Substitutions in a nanobody against an actinomycete NTP pyrophosphohydrolase

Target, an NTP pyrophosphohydrolase from Actinomycetes (possibly one domain of it): MSTEPVSRLAAPRVAAGAIIVRESSVLLVRPTYKDHWDIPGGYVEIGESPADACRREIREELGITVRDLRFAAVDWAPDRAGDKLLFLFAAPELDGVDVARLRFPDGELAEARYVRLPDLERYTVPRLVRRIRATVRVIDSGGFPIYLENGE

Starting nanobody: QVQLQESGGGLVQAGGSLRLSCAASGNTVGLALMGWYRQAPGKERELVASIFGIVGTNYADSVKGRFTISRDNAKNTVYLQMNSLKPEDTAVYYCAAMKLRFAMGIDPRLSDFDYWGQGTQVTVSS

Here is the predicted structure of the unmutated complex.
Amino acid sequence: MSTEPVSRLAAPRVAAGAIIVRESSVLLVRPTYKDHWDIPGGYVEIGESPADACRREIREELGITVRDLRFAAVDWAPDRAGDKLLFLFAAPELDGVDVARLRFPDGELAEARYVRLPDLERYTVPRLVRRIRATVRVIDSGGFPIYLENGE
Amino acid sequence: QVQLQESGGGLVQAGGSLRLSCAASGNTVGLALMGWYRQAPGKERELVASIFGIVGTNYADSVKGRFTISRDNAKNTVYLQMNSLKPEDTAVYYCAAMKLRFAMGIDPRLSDFDYWGQGTQVTVSS
């Protein structure tokens, strides 16, 4: 007699991303297969922590190895595909990194660009804009990490 | 890059069952999330079920307990077992997939799945 797992428990997809800053700007990336800009990052895989996933994504997407990440925000942000939990890290070692030094070794990025905080709505979706701004405030103040829902 | 091909649709009597398949081909490395959407005539496309990895399932309320999504990573194939079908389930069913990367900017009002199939018709007669 076979049973499927009971699915009434929450099982969010988990993702992790990096907030990399220069003055009043944040590094955005343009994937070759998406309609809008994003931050470096992706889903957490089996056997890794959110911080490990963030380091892996930075290495794979930008060609840079980073050791130190600072947890800055967590965001409960379901989408049409279901529950989702996002971890956002500051990467101080990479703040102000020259875009010309970035490499896109896996070919999934077309471009990276520092975008001023007031201009974010021109590049990406409303809840990522809110999420980035809230997270940058935490990073700038040196305060405790924050809990968000849908970027608020 | 990634092509999705649905199969298994057709005409079925109310109360019957169908099993849809969606085979992924091409550059399939890093497909993390797969799912099924449906669109009835004159309606917007809606999520039916999604699966993250092989066990992270999510279902629309209208299909819970009747539909089961599953995935065979060795075959790059996702399945939708549809039981106790109702005329209201009549729709074109689309397979969708999303890569592991760049998941931080998804808009909840839009589907940000990266790839879509062409759809398969399911018709449930009363």
């Amino acid at each position: 007699m076979s049973t499927e797992p009971v699915s009434r428990l929450a099982a969010p997809r988990v993702a992790a991303g990096a907030i990399i800053v220069r003055e009043s700007s944040v590094l955005l990336v343009r994937p070759t297969y998406k309609d809008h800009w994003d931050i470096p990052g992706g889903y957490v895989e089996i056997g890794e922590s959110p911080a490990d996933a963030c380091r892996r994504e930075i290495r794979e997407e930008l060609g840079i190895t980073v050791r130190d990440l600072r947890f800055a925000a967590v965001d409960w942000a379901p989408d049409r595909a279901g529950d989702k939990l996002l971890f956002l890290f500051a990467a101080p070692e990479l703040d102000g990194v020259d875009v010309a030094r970035l490499r896109f070794p896996d070919g999934e990025l077309a471009e990276a660009r520092y975008v001023r905080l007031p201009d974010l709505e021109r590049y990406t979706v409303p809840r990522l804009v809110r999420r980035i701004r809230a997270t940058v405030r935490v990073i700038d103040s040196g305060g405790f990490p924050i809990y968000l829902e849908n970027g608020e | 890059q990634v092509q999705l091909q649905e199969s298994g649709g057709g005409l079925v009597q109310a109360g019957g069952s169908l099993r849809l398949s969606c085979a992924a081909s091409g550059n399939t490395v890093g497909l993390a999330l797969m799912g099924w959407y449906r669109q009835a005539p004159g309606k917007e496309r809606e999520l039916v079920a999604s699966i993250f990895g092989i066990v992270g399932t999510n279902y629309a309320d209208s299909v819970k307990g009747r539909f089961t999504i599953s995935r065979d990573n060795a075959k790059n194939t996702v399945y939708l077992q549809m039981n106790s079908l109702k005329p209201e389930d009549t729709a074109v069913y689309y397979c969708a997939a999303m890569k592991l990367r760049f998941a931080m900017g998804i808009d909840p009002r839009l589907s940000d799945f990266d790839y879509w199939g062409q759809g398969t018709q399911v018709t449930v007669s009363s």

The site combined an acidic cluster (Glu57, Glu60, Glu61, Asp106, Glu108), a pocket lined by Val29, Pro31, Tyr33 and Leu109, and a nonpolar patch around Ala15, Ile39, Leu86 and Leu88. The target's Tyr43 and its Asp79–Gly82 loop offered further surface, and the nanobody engaged the site mostly through CDR3. Numbering is sequential along each chain, without an antibody scheme.

All structures and binding outcomes here were predicted, with no affinity measurements behind them. Each design was compared with its parent, the best sequence up to that point.

Phe102→Val, in CDR3, ranked worse. The phenylalanine had sat among the target's Val29, Pro31, Tyr33 and Leu109, with its backbone hydrogen-bonded to Gly41. Valine was probably too small for that space, though the design gave no reliable pose to examine.

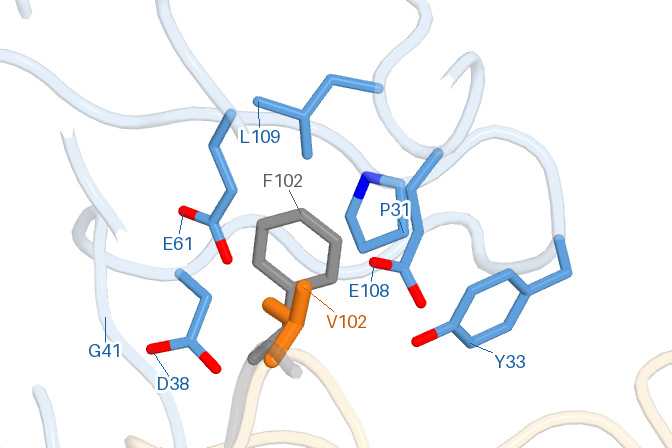
Phe102→Val, with the old side chain gray, the new one orange and target residues, including Pro31, Tyr33 and Leu109, blue. Here and below, any dashes link polar atoms that lie close in one sampled model; only those that persist from model to model count as bonds in the text.

Asn58→Asp in CDR2, together with Phe102→Leu and Ala103→Gln in CDR3, was predicted to bind worse. Asn58 had only grazed the target's Ala81, while Ala103 had rested on Tyr43 and made a backbone hydrogen bond to Lys84. Losing the ring at 102 may have hurt, but the pose was uncertain and the substitutions could not be separated.

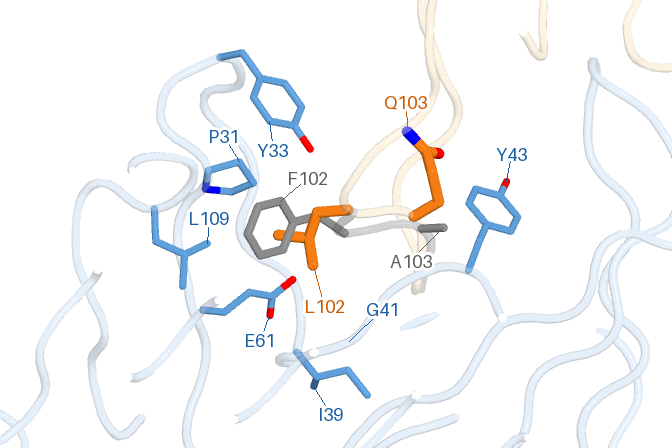
Phe102→Leu and Ala103→Gln near the target's Pro31, Tyr33 and Tyr43.

Predicted affinity fell with Gly105→Phe in CDR3. The glycine backbone had hydrogen-bonded to the target's His36 and Asp38. No dependable pose emerged, but a bulky ring could have crowded this close approach or restricted the loop's shape.

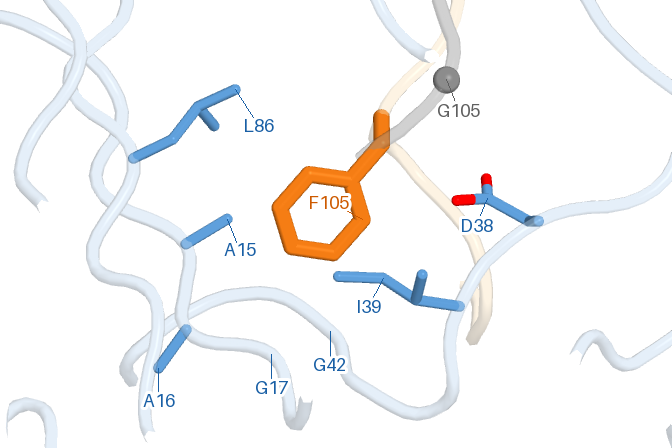
Gly105→Phe with the target's Asp38, Ile39 and Leu86.

Ser50→Ile, in CDR2, ranked about the same and was not kept. Neither residue touched the target consistently, so the added hydrocarbon apparently found no partner.

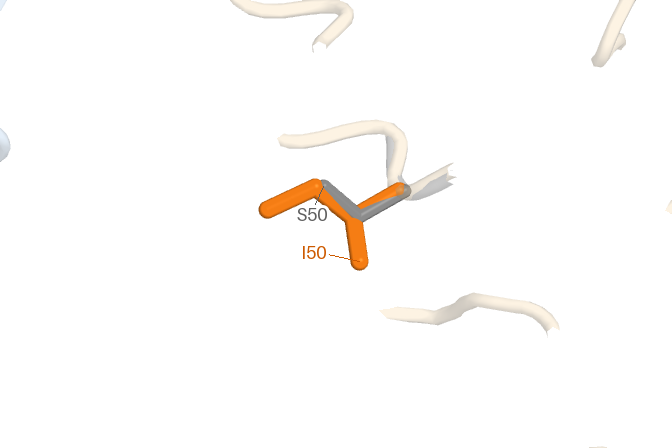
Ser50→Ile, with the old binder overlaid on the new pose and no target residue close enough to draw.

Ile54→Asn, also in CDR2, ranked better and became the parent. Neither side chain had a lasting target contact, and elsewhere the binder's Phe102 stopped packing on the target's Glu108. The contacts did not explain the gain.

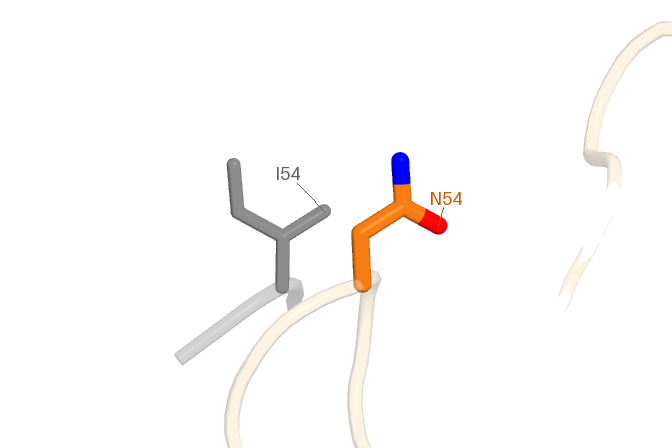
Ile54→Asn, with no target residue near enough to show.

The modelled interface improved with Leu100→Asn in CDR3, which was carried forward. Both residues lay against the target's Tyr43 and bonded to it backbone to backbone, an interaction that needs no particular side chain. The binder's Ala32 gained packing on Tyr43, while its Lys99 lost a salt bridge to Glu108. A small polar residue may have suited this spot near the target's Glu45, but the contacts gave no clear cause.

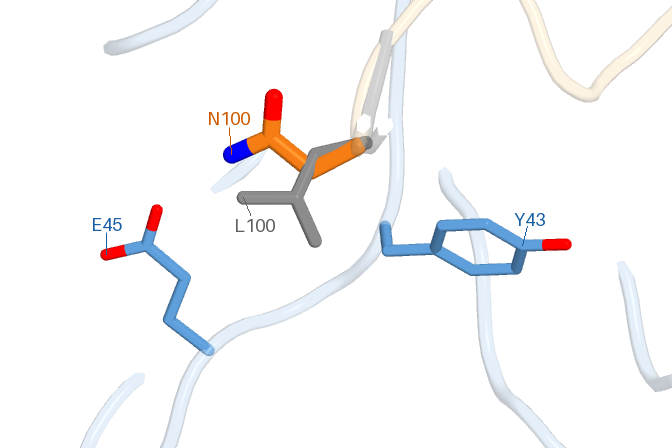
Leu100→Asn beside the target's Tyr43 and Glu45.

Combining Asn100→Val, Phe102→Trp and Ala103→Pro in CDR3 ranked far worse, and the pose could not be trusted. In the parent, these positions made backbone hydrogen bonds to the target's Tyr43, Gly41 and Lys84, respectively. Tryptophan may have overfilled the pocket, and proline restricts the backbone and lacks an amide hydrogen, but no single culprit could be identified.

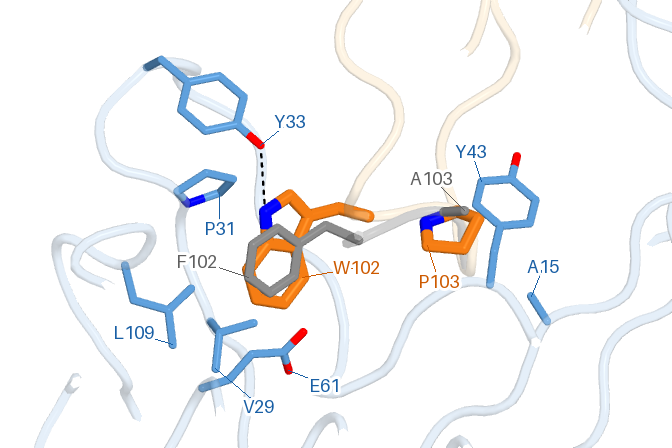
Phe102→Trp and Ala103→Pro among the target's Pro31, Tyr33 and Tyr43.

With Phe52→Tyr in CDR2 and Asp114→Thr and Tyr115→Arg in CDR3, the modelled interface deteriorated. Tyr52 kept the packing on the target's Arg13 and Tyr43, and Arg115 leaned on Tyr33, which the old tyrosine had only brushed. Neutral Thr114, however, gave up the salt bridge to the target's Lys34. That loss plausibly contributed, despite new polar contacts elsewhere, though it was never tested alone.

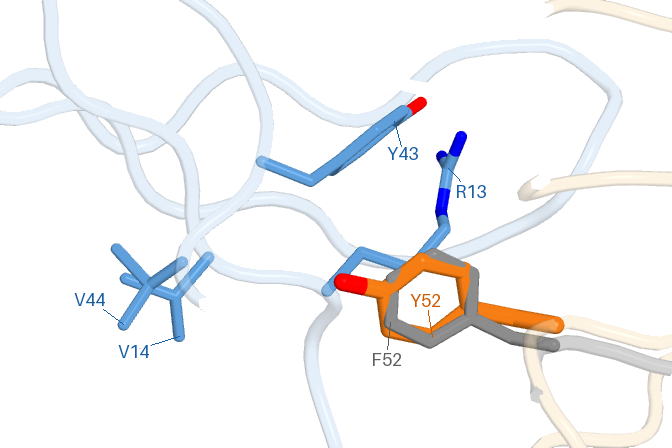
Phe52→Tyr next to the target's Arg13 and Tyr43.

Arg101→Tyr, in CDR3, was predicted to bind far worse. The arginine had formed salt bridges with the target's Glu57, Glu60, Asp106 and Glu108. Tyrosine packed on Tyr33 and Glu108 and hydrogen-bonded to the latter, but carried no charge to offset the acids. The pose shifted, and the binder's Ala32 and Met98 came off Tyr43, suggesting that the arginine had anchored the loop.

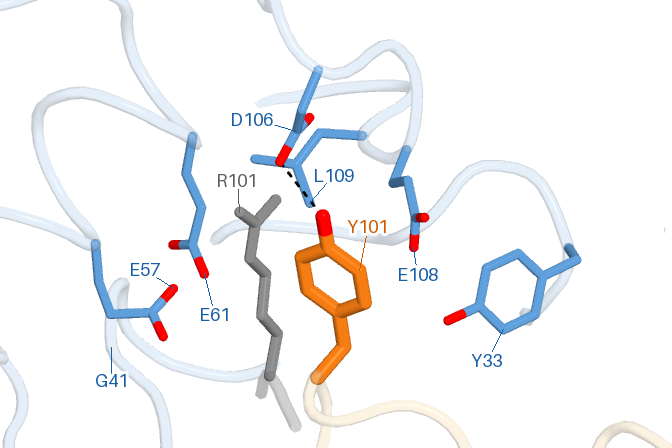
Arg101→Tyr with the target's Tyr33, Glu57, Glu61, Asp106 and Glu108.

Predicted affinity hardly moved with Met104→Asn in CDR3, so the parent stayed. Methionine had covered the target's Ala15–Gly17, Ile39, Leu86 and Leu88. Asparagine packed only on Ile39 and Leu128, but kept the backbone bonds to Asp38 and Arg131 and added a hydrogen bond to Arg131. This bond, and a salt bridge gained between the binder's Arg101 and the target's Glu61, may have offset the lost packing.

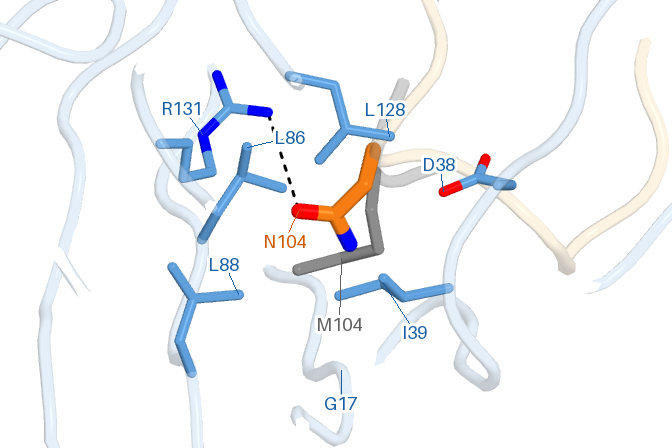
Met104→Asn among the target's Ile39, Leu86, Leu128 and Arg131.

Ile106→Leu, in CDR3, left the ranking essentially unchanged and was dropped. Both isomers hydrogen-bonded to the target's Arg127 through the backbone, so their branching seemed to matter little.

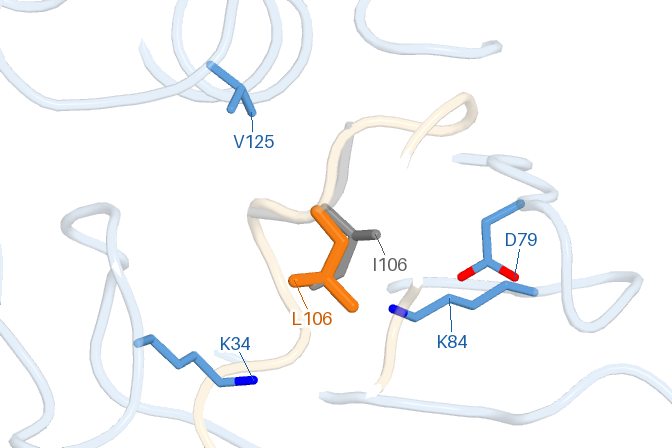
Ile106→Leu near the target's Asp79, Lys84 and Val125.

Lys99→His, in CDR3, was predicted to bind about as well and was not adopted. Histidine took over the packing on the target's Tyr33. With the lysine's salt bridge already absent in the parent, its charge was apparently dispensable.

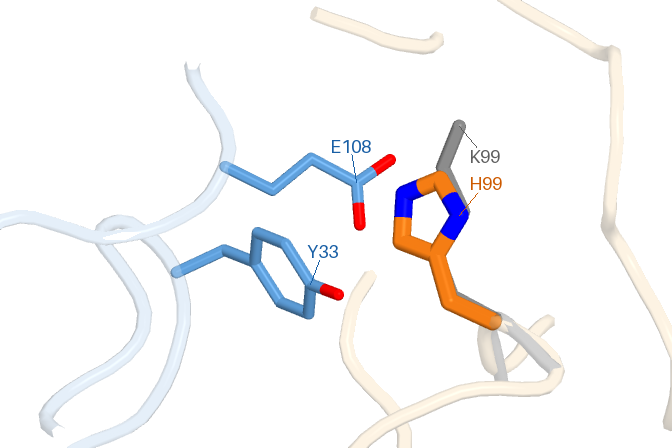
Lys99→His beside the target's Tyr33 and Glu108.

The modelled interface held steady with Asn58→Met in CDR2, and the parent remained. A hydrogen bond to the backbone of the target's Ala81 gave way to packing along Arg80–Gly82, seemingly an even trade.

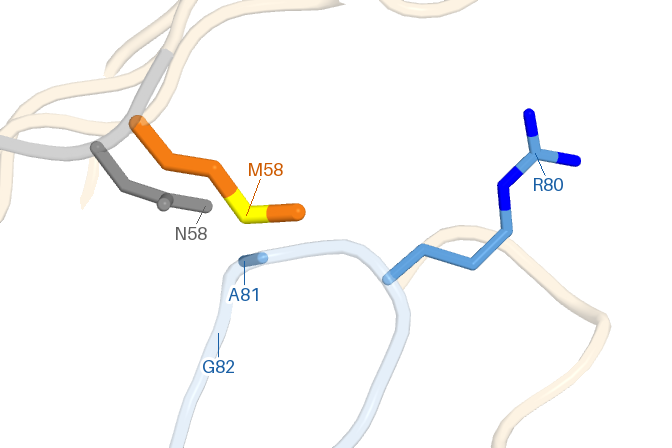
Asn58→Met against the target's Arg80, Ala81 and Gly82.

Phe113→Asn, in CDR3, ranked level with the parent and was set aside. The ring had only skimmed the target's Ala81 and asparagine made no persistent contact, so there was probably little to lose.

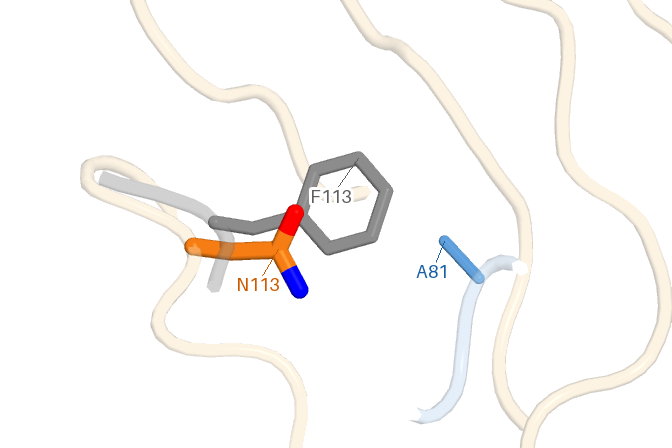
Phe113→Asn near the target's Ala81.

Phe102→Val, tried again on the parent carrying Asn54 and Asn100, lowered predicted affinity. This time the pose was interpretable. Valine kept the backbone bond to the target's Gly41 and the packing on Pro31 and Asp38, but no longer packed on Val29, Tyr33, Lys34, Glu61 or Leu109. Backbone pairing apparently could not make up for an underfilled pocket.

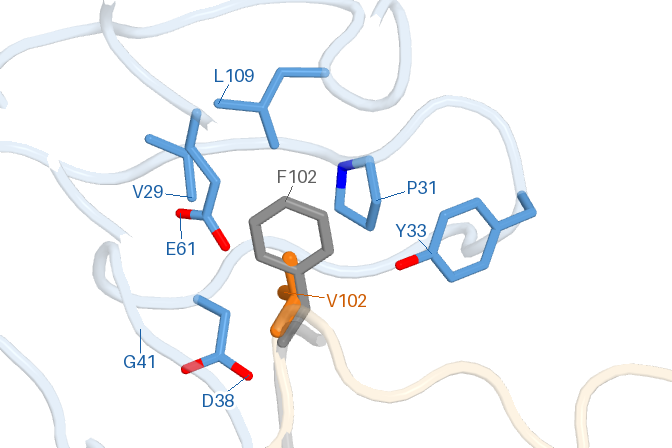
Phe102→Val with the target's Val29, Pro31, Tyr33, Gly41 and Leu109.

Met104→Phe, Arg109→Glu and Ser111→Leu, all in CDR3, ranked far better together and were kept. Phe104 preserved methionine's packing and backbone bonds while also reaching the target's Leu128. Glu109 packed on the target's Arg80, where arginine had made a backbone hydrogen bond, and the reversed charge may have suited that basic neighbor, although no salt bridge appeared. Leu111 lay on the target's Asp79 and Arg80, where serine had made no regular contact.

Elsewhere, the binder's Pro108 paired backbone to backbone with Arg80 and its Arg101 gained a salt bridge to Glu61, while its Asn58 and Ile106 lost hydrogen bonds and Met98 left Tyr43. A fuller nonpolar patch and a closer hold on the Arg80 loop were plausible causes, but no substitution could take individual credit.

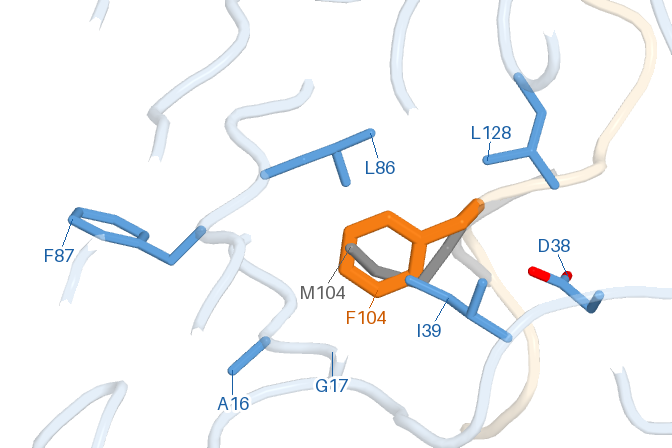
Met104→Phe among the target's Ala16, Gly17, Ile39, Leu86 and Leu128.

The best design overall carried Ile54→Asn, Leu100→Asn, Met104→Phe, Arg109→Glu and Ser111→Leu. It ranked far better than the start, with a confidently predicted interface.

Its sequence: QVQLQESGGGLVQAGGSLRLSCAASGNTVGLALMGWYRQAPGKERELVASIFGNVGTNYADSVKGRFTISRDNAKNTVYLQMNSLKPEDTAVYYCAAMKNRFAFGIDPELLDFDYWGQGTQVTVSS

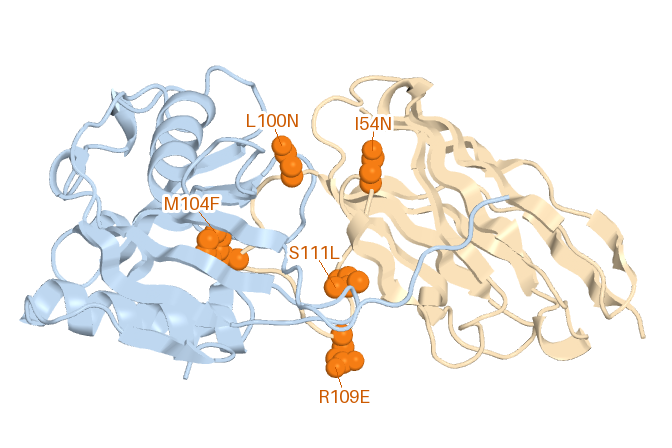
The whole final complex, with the target pale blue, the binder pale orange and side chains that differ from the start as orange spheres.

The predictions favored a binder that held this target through CDR3, with arginine at 101 in the acidic cluster, phenylalanine at 102 in the Pro31/Tyr33 pocket and glycine at 105 against His36 and Asp38. Asparagine was preferred at 100 and, for unclear reasons, at 54. Phenylalanine at 104 on the nonpolar patch, with glutamate at 109 and leucine at 111 on the Arg80 loop, was favored as a set, although 104 also tolerated asparagine. Small Ala103 and acidic Asp114 looked worth keeping, on the weaker evidence of combined substitutions, while binder positions 50, 58, 99, 106 and 113 each accepted a replacement with little effect. The changes to avoid were removing the charge at 101, shrinking the ring at 102 and adding bulk at 105.